Biochemist: What surface does this minibinder cover on its target, a tail specific protease N-terminal domain-containing protein?

Target: MNRTKLIHLFSVTLFFTVSFSSVYAQETKESGNDLLLKETIYKENKIKVLNFSLKEFDALFFEYFDKKSNPGLILTKEEYYKYTIKIAAFSDRLAALYPAEKEIAAANKKKWFAETYEDYLVYKASQKK

Starting binder: SSRQHLVRFAKIVRHKNPKITDEEIQEIADLMMEDMEERGIDPSLPASFYNYMAQVYDEVMSQ

Structural biologist: It covers the hydrophobic N-terminal segment, a helical face bearing F57, F61, F62 and F65, and a patch around E101. All structures and outcomes here are computed predictions, not measurements.

Biochemist: How do the binder replacements E34Y and A47E affect the thermodynamics of binding?

Structural biologist: Predicted binding becomes far less favourable, with no reliable pose. E34 only grazes target M1, whereas A47 nestles against target E101 and A105, its backbone hydrogen-bonding to E101 and N108. Glutamate there may crowd and repel E101, though neither replacement is isolated.

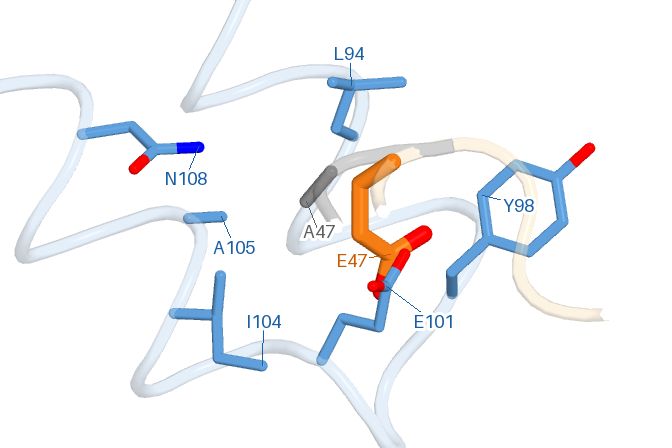
A47E overlaid on the earlier pose, old side chain gray and new orange, with target E101, A105 and N108 in blue. The close-ups each come from a single predicted structure, whose polar contacts are dashed; the text goes by what most predictions agree on, which may be fewer bonds.

Biochemist: Does the D58H variant bind more tightly than the running best?

Structural biologist: No, modelled binding is weaker. This helix 3 aspartate forms a salt bridge with target K68; histidine instead meets target K111 and W112 in a different pose. The lost charge probably matters.

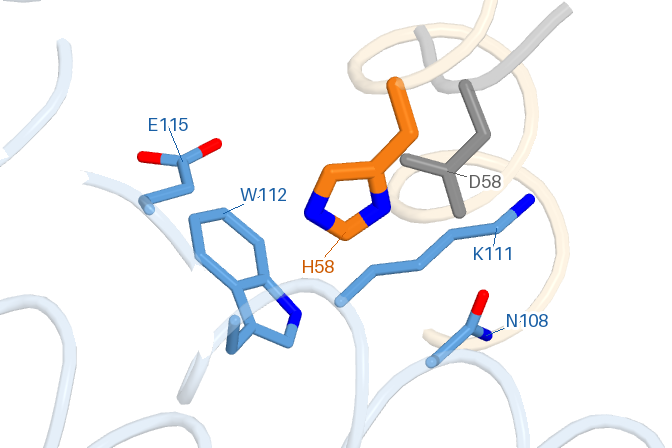
D58H with target K111 and W112, the old binder overlaid on the new pose.

Biochemist: Could P46L with M61K boost binding?

Structural biologist: No, predicted binding falls sharply, leaving no dependable pose. In helix 3, P46 fits against target L54, L94 and Y98, and M61 against target F65, K68, S69 and Y123. Leucine may fit poorly, or lysine may repel K68.

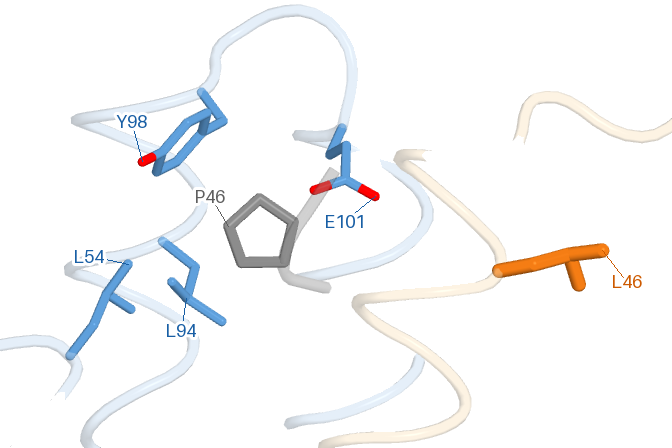
P46L overlaid on the earlier pose, with target L54, L94 and Y98.

Biochemist: True or false: D58I with M61W would raise affinity.

Structural biologist: False; computed affinity drops steeply, and the binder's placement is uncertain. Isoleucine cannot keep the salt bridge to target K68, and tryptophan may overfill methionine's site. Either could be responsible.

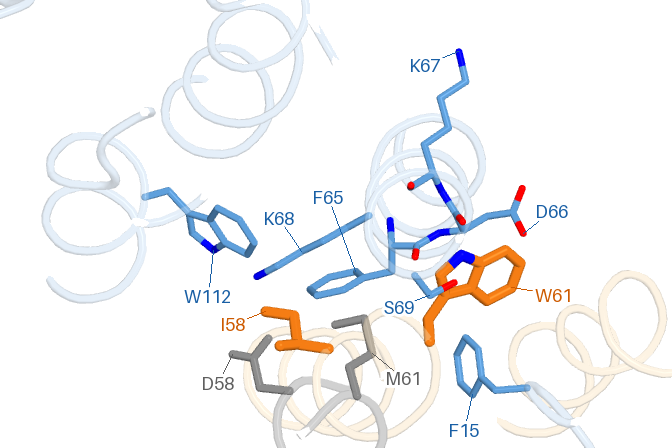
D58I and M61W overlaid on the earlier pose, with target F65, K68 and S69.

Biochemist: What does N51S do to the energetics?

Structural biologist: Predicted binding is far more favourable, making this the running best. In helix 3, asparagine rests against target N108, while the smaller serine hydrogen-bonds to it. The binder also resettles, its H5 reaching target D58 and F62, so the benefit may extend beyond that bond.

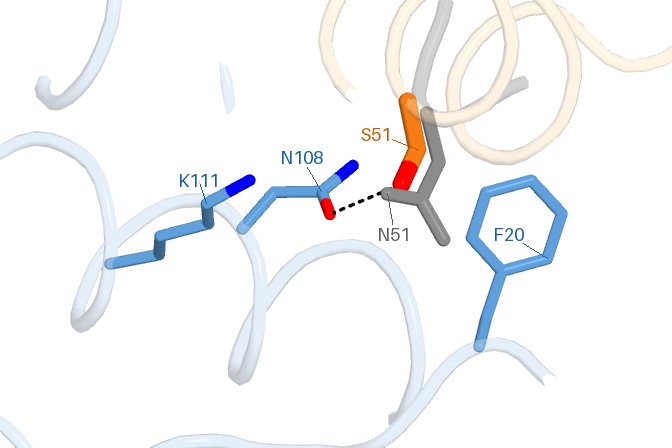
N51S with target F20, N108 and K111.

Biochemist: Does adding M61Y tighten binding?

Structural biologist: No, modelled binding is far weaker. Methionine now touches target Y123; tyrosine adds target F15 and S69, but the binder moves and its H5 loses its contacts. Accommodating the ring may cost more than it gains.

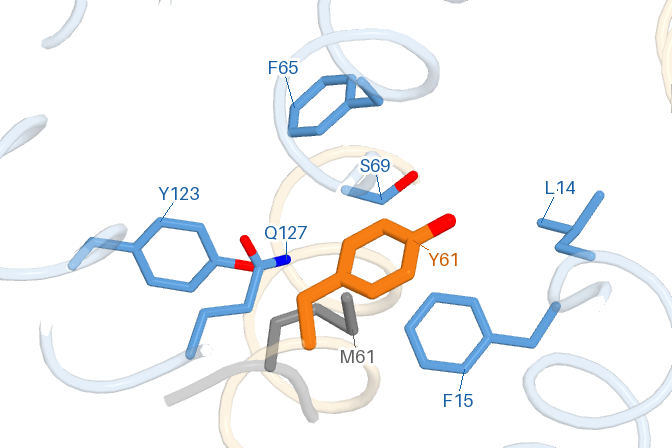
M61Y with target F15, S69 and Y123.

Biochemist: Could L31Y with Y50F strengthen the interaction?

Structural biologist: No, it is expected to stay level. Position 31, in helix 2, goes from brushing target L6 to lying against F10. Binder F50 keeps target F57 and F61 but loses the hydrogen bond to target D58, suggesting the ring matters more than the hydroxyl.

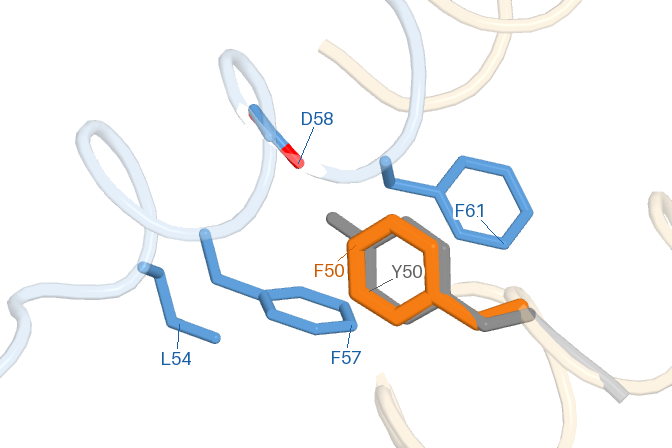
Y50F with target F57, D58 and F61.

Biochemist: True or false: E27W with P46Y would improve affinity.

Structural biologist: False; predicted affinity falls greatly. Position 27 loses target L6. Tyrosine at 46 trades target L54 and Y98 for F57, F61 and a hydrogen bond to W112, while binder A47 loses target E101. The ring may lever that end of helix 3 away.

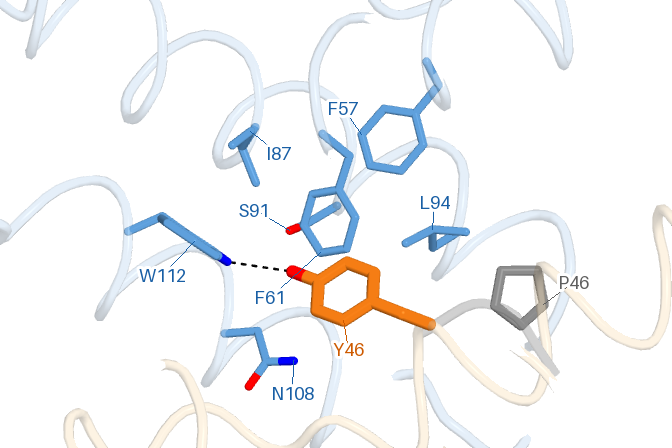
P46Y with target F57, F61, L94 and W112.

Biochemist: How does E38H affect the favourability of binding?

Structural biologist: It is essentially unaffected in the prediction. Neither side chain at this helix 2 position makes lasting contact with the target.

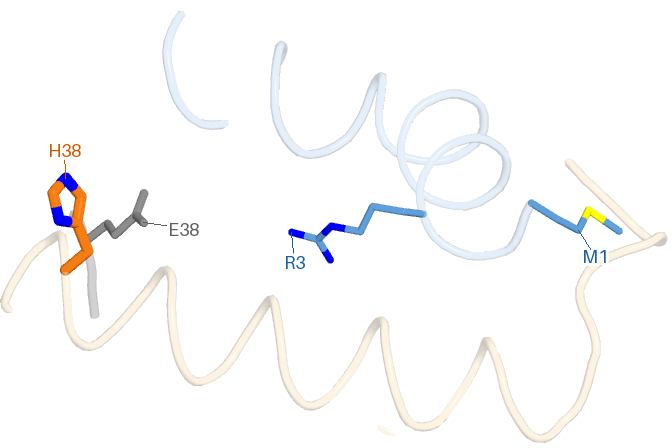
E38H with target M1 and R3.

Biochemist: Is binding tighter with E34W and E38D?

Structural biologist: No, computed binding is about the same. Neither position engages the target consistently, before or after.

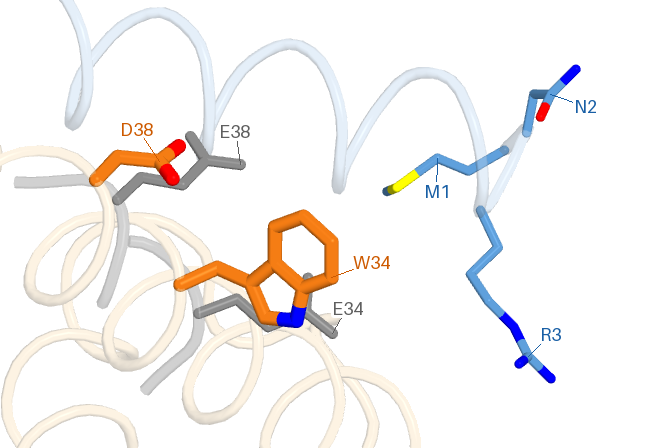
E34W and E38D with target M1, N2 and R3.

Biochemist: Could H15R with M36L enhance binding?

Structural biologist: Yes, predicted binding improves, and both join the running best. In helix 1, histidine skims target S69; arginine forms a salt bridge with target D66, hydrogen-bonds to its backbone and to S69, and touches N70. Position 36 has no persistent target contact either way, but its contribution cannot be separated.

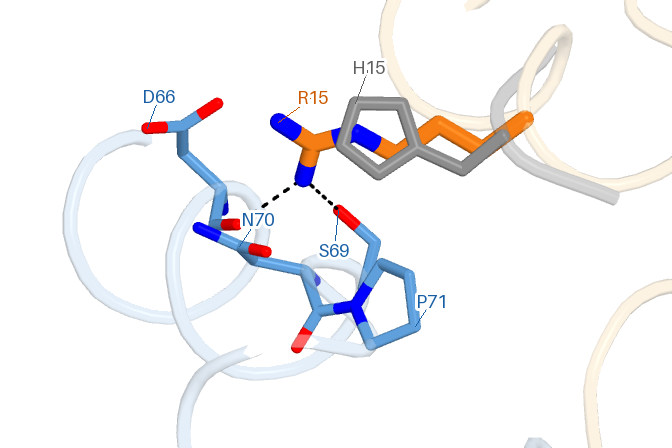
H15R with target D66, S69 and N70.

Biochemist: True or false: E34D would increase affinity.

Structural biologist: False; modelled affinity stays level. The acid gets shorter, and neither version holds on to the target.

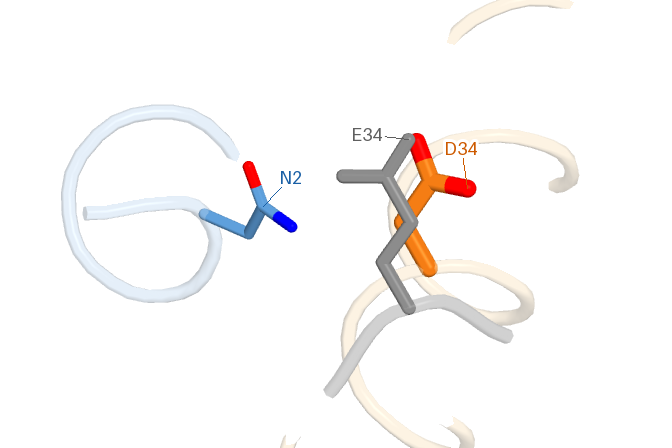
E34D with target N2.

Biochemist: How do F9L and E59R change the energetics?

Structural biologist: Computed binding becomes more favourable, and both are carried forward. Leucine at 9 eases away from target F62. Position 59 leaves target V18 to lie against F16 and hydrogen-bond to the F15 backbone. The binder repositions, its R39 and Q55 gaining target L14 and F20, while its S51 loses the bond to target N108. Either replacement could drive this.

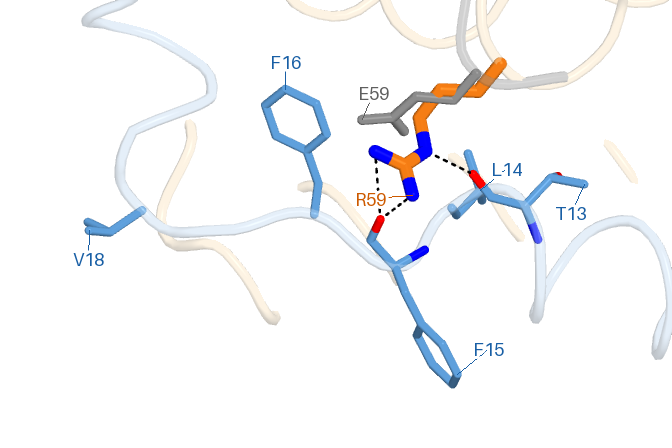
E59R with target F15, F16 and V18.

Biochemist: Does a variant with P46W and Y57V bind more tightly?

Structural biologist: No, predicted binding is far weaker, without a trustworthy pose. Tryptophan may not fit proline's niche by target L54, L94 and Y98. Valine removes a ring that contacts target F65, K68, S69 and Y123, along with hydrogen bonds to the latter two.

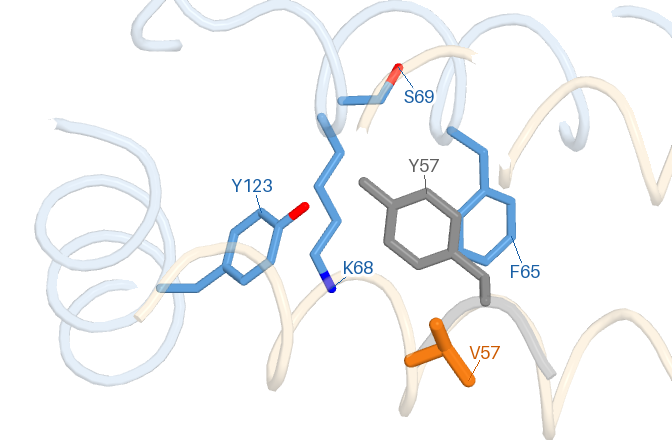
Y57V overlaid on the earlier pose, with target F65, K68, S69 and Y123.

Biochemist: Could R39E with R59E boost binding?

Structural biologist: No, it is expected to hold level. The arginines touch target F16 and hydrogen-bond to the nearby backbone, while the glutamates find no stable partner. Those contacts appear dispensable.

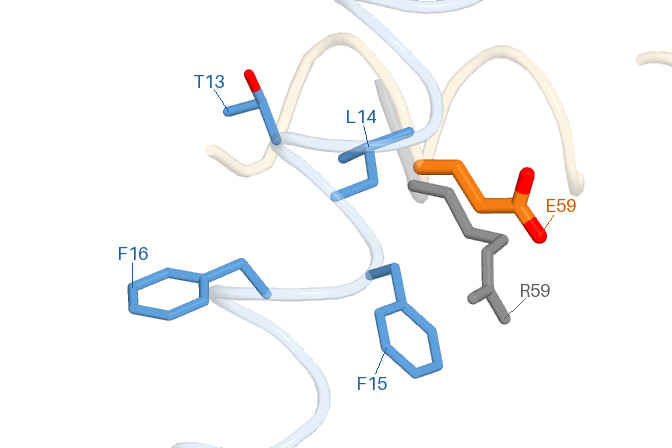
R59E with target L14, F15 and F16.

Biochemist: True or false: R59E alone would raise affinity.

Structural biologist: False; predicted affinity hardly changes. Glutamate meets target L14 instead of F15 and F16. Since reverting costs little, F9L probably accounts for the earlier gain, although its reduced contact doesn't explain why.

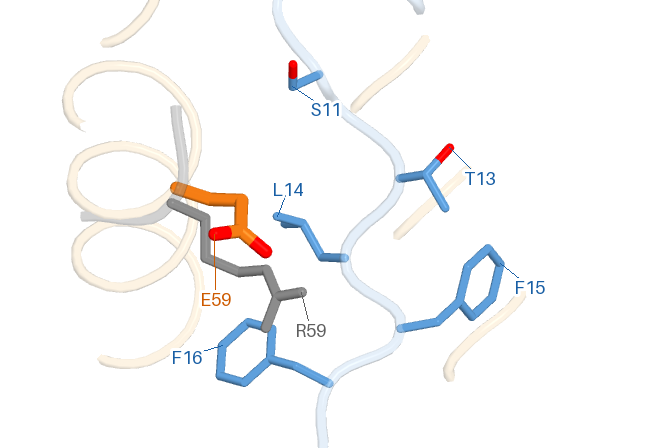
R59E with target L14, F15 and F16.

Biochemist: What is the thermodynamic effect of R8V with R15T?

Structural biologist: Little is predicted. Valine preserves the contact with target F62, while threonine gives up the bonds to target D66 and S69. So arginine at 15 seems inessential, unless valine compensates.

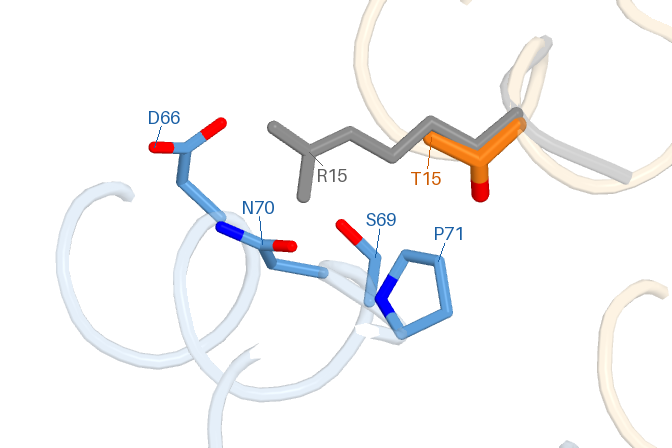
R15T with target D66, S69 and N70.

Biochemist: Does E24Q give tighter binding than the running best?

Structural biologist: No, modelled binding is essentially unchanged. This helix 2 glutamate grazes the target's N-terminus; glutamine settles against target L6 without evident benefit.

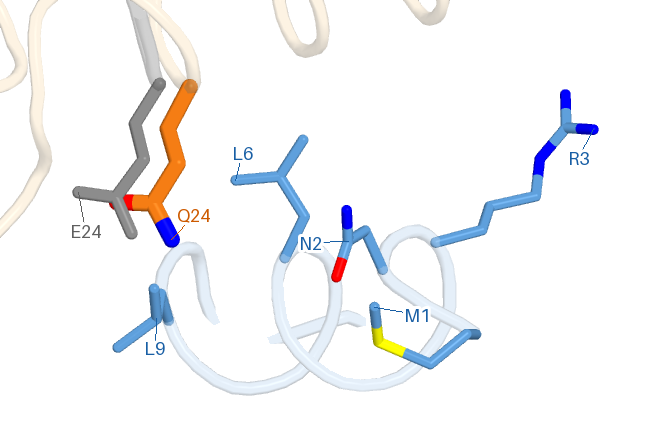
E24Q with target M1, R3 and L6.

Biochemist: Could Q55S with R59E strengthen binding?

Structural biologist: No, predicted binding stays level. Serine gives up target F16 and F20, and glutamate leaves target F15 and F16 to brush S11. Again, that stretch seems to contribute little.

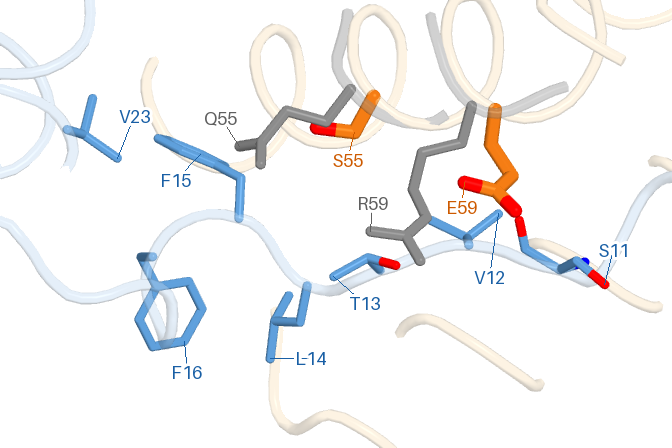
Q55S and R59E with target S11, F15 and F16.

Biochemist: Which design is best overall?

Structural biologist: The one carrying F9L, H15R, M36L, N51S and E59R, predicted to bind far better than the start, with a confidently modelled interface.

Its sequence: SSRQHLVRLAKIVRRKNPKITDEEIQEIADLMMEDLEERGIDPSLPASFYSYMAQVYDRVMSQ

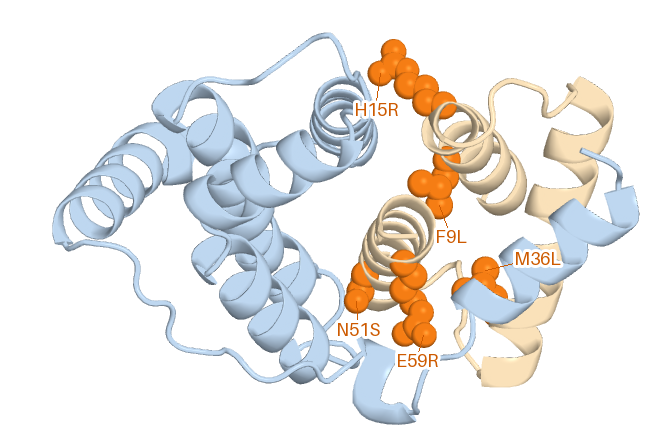
The final complex, target pale blue and binder pale orange, with side chains that differ from the start as orange spheres.

Biochemist: What does this target want from a binder?

Structural biologist: The predictions favor a closely fitting helix 3. Single replacements support serine at 51 near target N108, aspartate at 58 facing target K68, and methionine rather than tyrosine at 61. Paired replacements suggest, less firmly, compact P46 and A47 beside target L94 and E101, a ring at 50 against target F57 and F61, and tyrosine at 57 against target F65. In helix 1, leucine is favored at 9, and H15R helps when paired with M36L, though its salt bridge appears optional.

The predictions argue against bulk at binder positions 46 and 61, an acid at 47, and losing the acid at 58. The replacements tried at 24, 34, 38, 39, 55 and 59 appear to matter little, so an added contact alone is no reason to expect tighter binding.